# Tuning a minibinder against TssJ

The target was the type VI secretion system lipoprotein TssJ from an unclassified Thiomonas.

Target sequence: MRAPPQAKAAWAPAMLRERRRCLCSGACLAAAAMLGGCASSGAAGASAPGLLKLDLRFVAAADVNPNERGQPAPILVRVYELSSRDPFDTVDYFSLASDDKAALGASCLHVEELVLRPGEQRRLQRKASAGMAVLGVTAAYRDLPQATWRASREVPQPQAHWFDAVLPTPVLRAEVQLRARALEIVVDR

Starting binder: MLKFLKKLLKSKKKPTDQEIWKAFWKDQDEEAELYEATGKEENIPKYFIELYKEYKKLLKKKRKQ

Modelled complex:
Amino acid sequence: MRAPPQAKAAWAPAMLRERRRCLCSGACLAAAAMLGGCASSGAAGASAPGLLKLDLRFVAAADVNPNERGQPAPILVRVYELSSRDPFDTVDYFSLASDDKAALGASCLHVEELVLRPGEQRRLQRKASAGMAVLGVTAAYRDLPQATWRASREVPQPQAHWFDAVLPTPVLRAEVQLRARALEIVVDR
Amino acid sequence: MLKFLKKLLKSKKKPTDQEIWKAFWKDQDEEAELYEATGKEENIPKYFIELYKEYKKLLKKKRKQ
């Protein structure tokens, strides 16, 4: 129960309970760099206790992504786990499509990609990337000028409290609706 | 495969992103129609993914200029 998570335990040196001798004698400072420095402070910024799980349902309308004659088409959906809304909310579609890692930079933590046929429903369940704060979704609508091809939602952040260790892992449940020319994210309560 | 994309690139030296996108959808529509006509519509998503990868390579190449 006192053992920290392995990822954290590999470098939790700032909490070293080494006696005050490290404070009193200089030579220990070099060794303390390894003990105190095993701080994996990056991990602290990347995750809170209790990882978020994603439970996403994708619902493609029967008339999704139509051509000029109203015939529906398959649609490519990309699901982004993001640390922030910027730049996702403002990049143009073609910049994102050509190289999403370049367009999103450090904000892009993970990408999932799926193709839905008209009327298809699909479910995606996975553990969210550490540091995920925003769910972003794009859909490759053929009629981009008339489509709402992008949506994003902020994700509730679990608090890093000691009692979080006794609570169930939080789950983000959401439905990604792909209508004829509009994408929408509906988060469950 | 890539019929309309290749035709566009031969006829125009600097097509716009929208023109390339339109050609991509012509290629996708043609192959999806063939798969539907031959009872192989379950392959449409795999074909879409492969075609989209080629489209992404083209977009990336164009933007590096």

Nothing was measured experimentally: all structures and binding effects are computational predictions.

## Helix 2 and the start of helix 3

The first design swapped Asp17 to Val in helix 2 of the binder, where the aspartate lay against target Phe94. With this swap, the complex was predicted to be far less stable. Valine still touched Phe94, but the binder shifted: its Phe48 left target Leu76 and Val115, while its Pro45 moved from target Arg117 toward Leu76 and Ala140. Aspartate often stabilizes the first turn of a helix and valine does so poorly, which may explain why a greasier side chain did not help beside an aromatic ring.

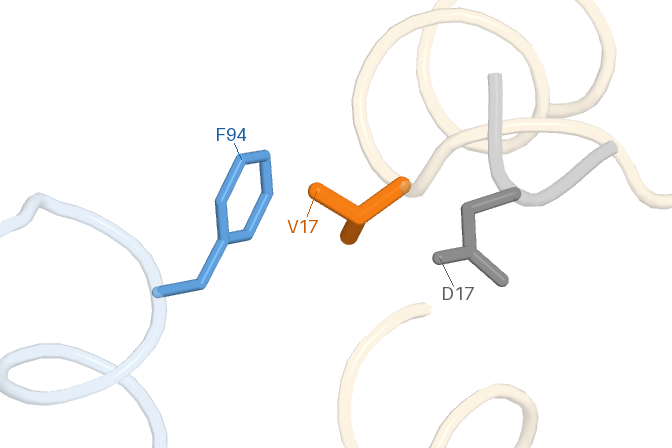
Asp17 to Val beside target Phe94, with the old side chain in gray, the new one in orange and the target in blue. Each close-up shows one of several predicted models, with close polar atoms joined by dashes; a bond that most other predictions lack is treated as absent in the text.

The starting binder remained the parent sequence, meaning the best so far and the basis for the next design. That design combined Asp29 to Leu, Glu41 to Asp and Glu42 to Arg. Asp29 had formed a salt bridge with target Arg142. In helix 3, the backbone of Glu41 had hydrogen-bonded to target Arg117, which Glu42 only grazed. Together the swaps sharply lowered predicted affinity, and no reliable binding arrangement emerged. Removing a salt bridge and putting a positive charge near Arg117 were both plausible causes, but their effects could not be separated.

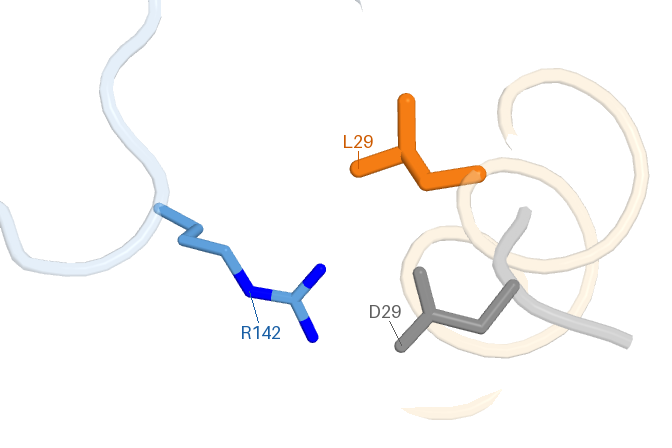
Asp29 to Leu near target Arg142, with the variant overlaid on the parent's pose.

Next came Gln18 to Val, at another binder position that rested on target Phe94. Modelled binding deteriorated greatly versus the parent sequence. Valine touched Phe94 and also target Pro145, yet the binder moved. The contacts alone did not explain the loss, though a short side chain that branches close to the backbone may have suited this helical position poorly.

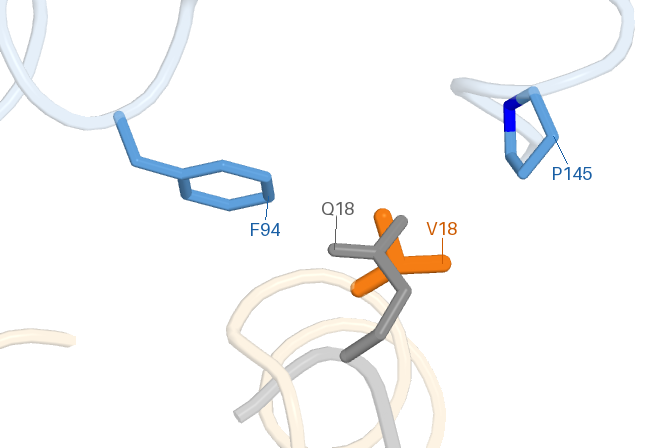
Gln18 to Val with target Phe94 and Pro145.

## Along helix 3

Binder Phe48 sat on Leu76 and Val115, a hydrophobic patch on the target's strands. With Phe48 swapped to Thr, the complex was expected to be less stable. Threonine made no lasting contact with the target, and the binder adopted a different pose. It was probably too small and polar to cover the patch.

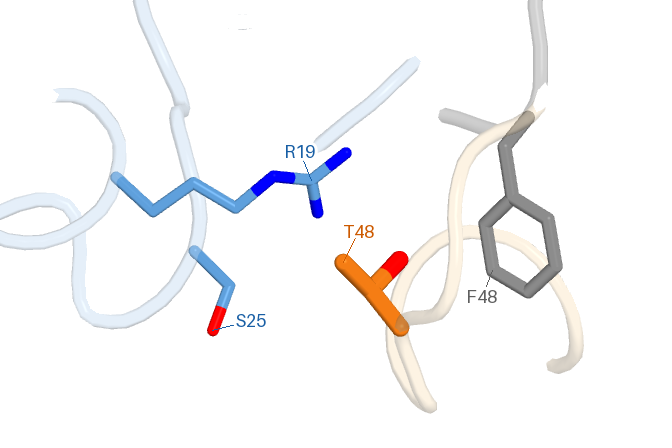
Phe48 to Thr in the variant's pose, with target Arg19 and Ser25.

Near the end of the helix, the following design swapped Arg63 to Ala. The arginine had formed a salt bridge with target Asp92, leaned on Phe94 and hydrogen-bonded to Ser95. Predicted affinity stayed about at the parent's level, and the swap was not kept. Alanine lost all of those contacts, while the backbone of binder Glu42 gained a hydrogen bond to target Arg117. Exposed polar contacts compete with water, so those of Arg63 may have been worth less than they appeared.

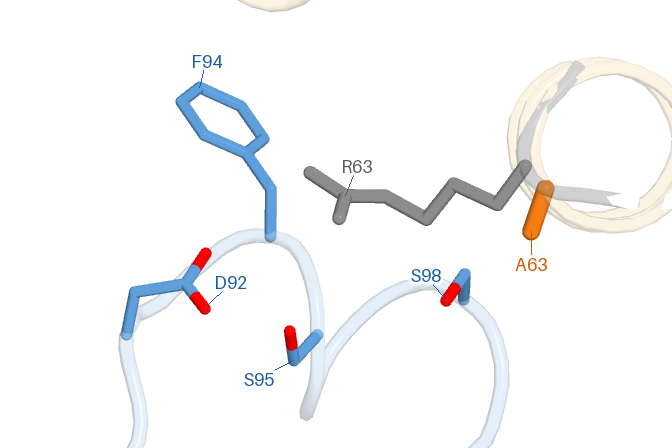
Arg63 to Ala with target Asp92, Phe94, Ser95 and Ser98.

Another design combined Tyr55 to Ile, Lys60 to Leu and Arg63 to Phe. Tyr55 had touched target Phe94, Lys60 had made a salt bridge with target Asp99, and Arg63 had the contacts just described. Computed binding was weaker than the parent's. Neither Ile55 nor Phe63 held on to the target, and Leu60 touched Asp99 without being able to pair with its charge. Since losing Arg63's contacts had been tolerated, positions 55 and 60 were the likelier culprits, although a cost from Phe63 could not be excluded.

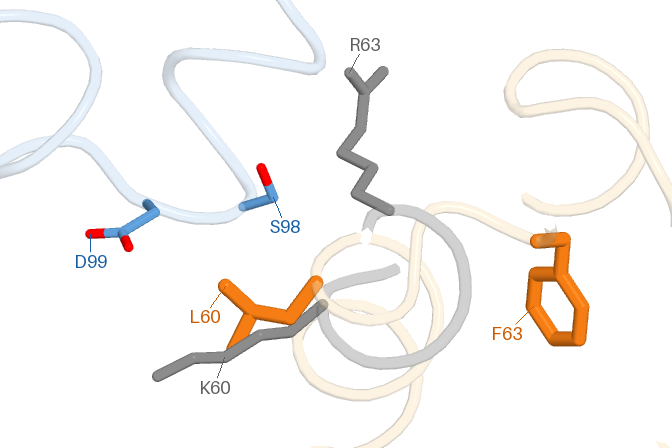
Arg63 to Phe and Lys60 to Leu with target Ser98 and Asp99.

## The middle of the interface

Binder Trp21 nestled among target Tyr93, Phe94, Ala140, Arg142 and Leu144, and hydrogen-bonded to the backbone of target Tyr141 and Arg142. Swapping Trp21 to Met was predicted to make the complex far less stable. The binder could no longer be placed with confidence. Methionine is hydrophobic, but it lacks the broad ring and the hydrogen-bonding NH of tryptophan, and this site probably depended on one or both.

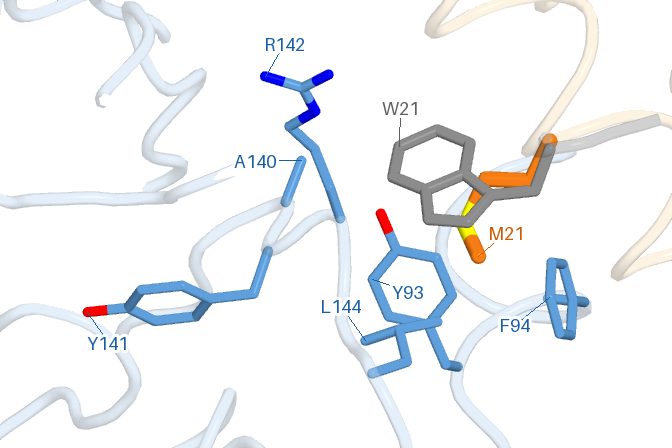
Trp21 to Met with target Tyr93, Phe94, Ala140, Tyr141, Arg142 and Leu144.

In helix 3, the next design swapped Ile49 to Pro, replacing a side chain that leaned on target Val115. Against the parent sequence, this cut predicted affinity severely, and the modelling yielded no dependable pose. Proline has no backbone NH to donate within a helix, so it likely distorted the segment carrying binder Phe48 and Tyr52. The result may have said more about the helix than about isoleucine.

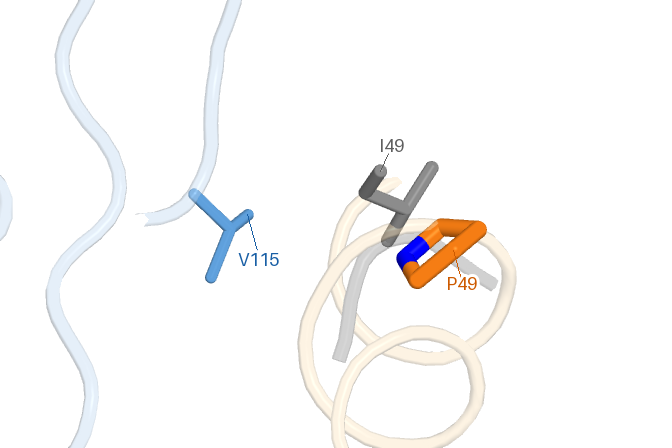
Ile49 to Pro near target Val115, with the variant overlaid on the parent's pose.

A further design swapped Trp21 to Val, again replacing the ring that lay between target Phe94 and Arg142. Modelled binding deteriorated greatly, with no trustworthy placement of the binder. Valine fills even less space than methionine and likewise has no side-chain hydrogen-bond donor. The two results suggested that hydrophobicity alone was not enough here.

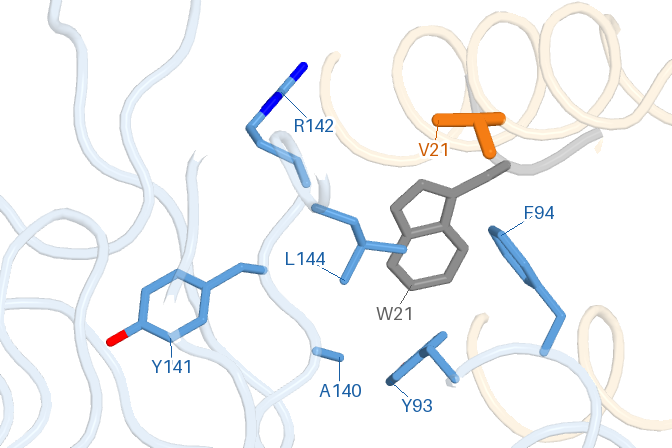
Trp21 to Val overlaid on the parent's pose, with target Tyr93, Phe94, Ala140, Tyr141, Arg142 and Leu144.

Binder Tyr55, which bordered target Phe94 from helix 3, was then swapped to Gln. The resulting complex was expected to be far less stable. Glutamine made no sustained target contact, and the binder shifted, with its Lys60 now touching target Ser98. Isoleucine at position 55 had also failed to hold contact, so the aromatic ring may have been needed to reach Phe94 or to brace the binder's own helices.

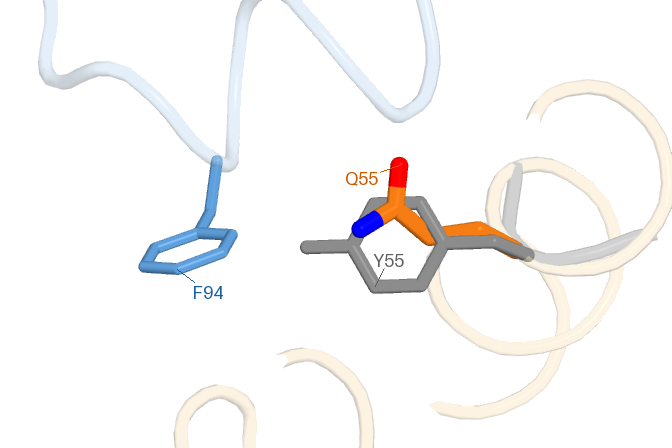
Tyr55 to Gln near target Phe94.

## The far half of helix 2

At the end of helix 2, Thr38 had no persistent contact with the target. Swapping Thr38 to Glu raised predicted affinity, and this design became the parent sequence. Glutamate made no steady contact either. Elsewhere, binder Arg63 gained a hydrogen bond to target Ser98, and Trp21 lost its contact with target Tyr93. These changes did not explain the gain. Glutamate favors helices more than threonine and made the binder less positive facing an arginine-rich target, so an indirect effect was plausible.

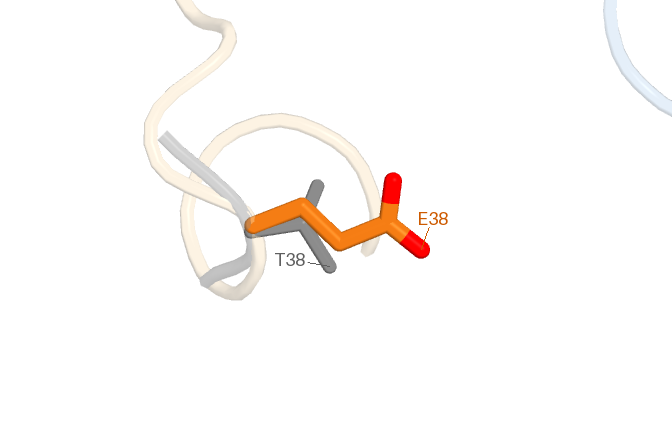
Thr38 to Glu, with no target residue close enough to be drawn.

With Glu38 in place, the next design swapped Gln28 to Asp, where the glutamine just brushed target Pro74. Computed binding weakened relative to the new parent sequence. Aspartate had no stable target contact, and the pose shifted. Binder Trp21 and Tyr52 regained contact with target Tyr93, but Trp25 left target Ala73 and Arg63 lost its bond to Ser98. Aspartate is a poor fit in mid-helix, and here it may also have crowded the negative charges of binder Asp27 and Asp29.

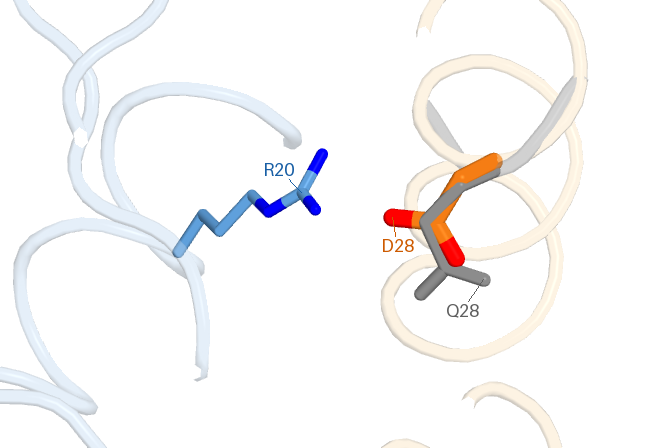
Gln28 to Asp in the variant's pose, with target Arg20.

One position along, Asp29 to Lys reversed the charge of the binder residue that paired with target Arg142. The complex was predicted to be far less stable, and no convincing pose was found. Lysine removed the salt bridge and probably repelled the arginine. Together with the earlier design containing Leu29, this pointed to a need for negative charge here.

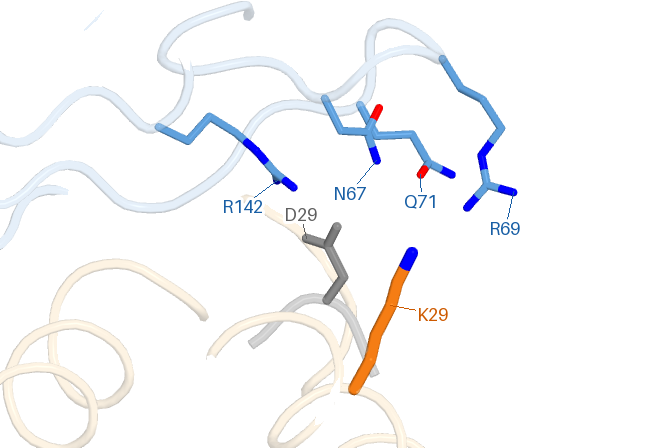
Asp29 to Lys overlaid on the parent's pose, with target Asn67, Arg69, Gln71 and Arg142.

## Helix 3 and the rim around target Phe94

Binder Lys46, in helix 3, had no regular partner on the target. Swapping Lys46 to Trp left predicted affinity near baseline, and the parent sequence was retained. Tryptophan found no regular partner either, presumably because this position faced away from the binding site.

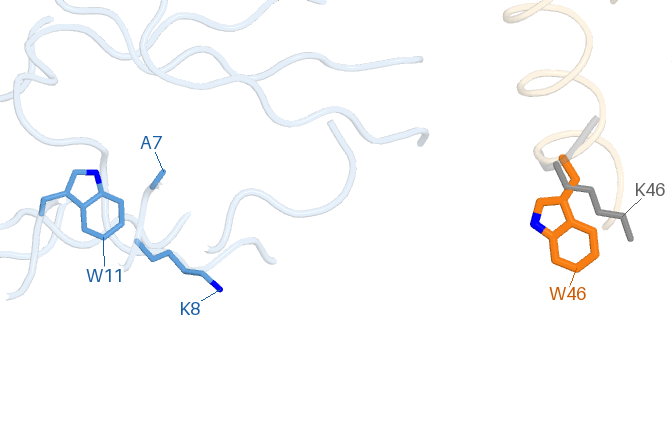
Lys46 to Trp with target Ala7, Lys8 and Trp11.

The next design combined Gln18 to Met, Phe48 to Leu and Lys56 to Arg. In the parent sequence, Gln18 only skimmed target Phe94, Leu144 and Pro145. Phe48 covered target Pro74, Leu76 and Val115, and Lys56 sat near the like charge of target Arg78. Modelled binding improved, and all three swaps were kept.

Met18 settled against Phe94 and Pro145, the same partners valine had reached, but its longer, unbranched side chain may have fitted with less strain. Leu48 covered the same patch as phenylalanine, which threonine had not. Arg56 stayed near Arg78 but gained a salt bridge with target Asp100 and a hydrogen bond to the backbone of target Ala97. Binder Trp21 and Tyr52 also reconnected with target Tyr93 and Pro45 with Val115, while Trp25 left target Ala73. No single swap could be credited, since none was tested alone.

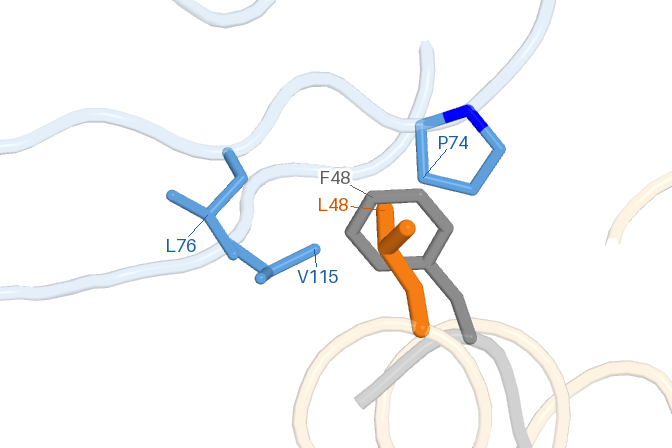
Phe48 to Leu with target Pro74, Leu76 and Val115.

## The whole interface

The best design carried Gln18 to Met, Thr38 to Glu, Phe48 to Leu and Lys56 to Arg. It was predicted to bind far better than the starting binder, with a confidently modelled interface.

Final binder: MLKFLKKLLKSKKKPTDMEIWKAFWKDQDEEAELYEAEGKEENIPKYLIELYKEYRKLLKKKRKQ

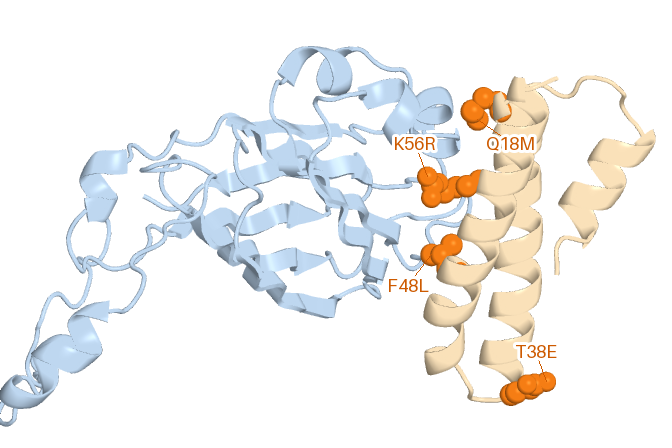
The final complex, with the target in pale blue, the binder in pale orange and the changed side chains as orange spheres.

Against TssJ, the predictions favored a binder anchored by Trp21, between target Phe94 and Arg142, with Asp29 countering that arginine's charge. Around Phe94 they favored keeping binder Asp17 and Tyr55, although Tyr55 was not among the final design's steady contacts. The target's Leu76 and Val115 patch suited a sizeable hydrophobic side chain at position 48, either Phe or Leu, on an unbroken helix 3.

Met18, Arg56 and Lys60 suited the edges, the latter two pairing with target Asp100 and Asp99, though these positions were only assessed with those residues exchanged in combination. Glu38 was favored without a direct contact, while Trp46 and Ala63 made little difference. The predictions argued against a smaller residue at 21, a positive charge at 29, valine at 17 or 18, aspartate at 28, threonine at 48, proline at 49 and glutamine at 55.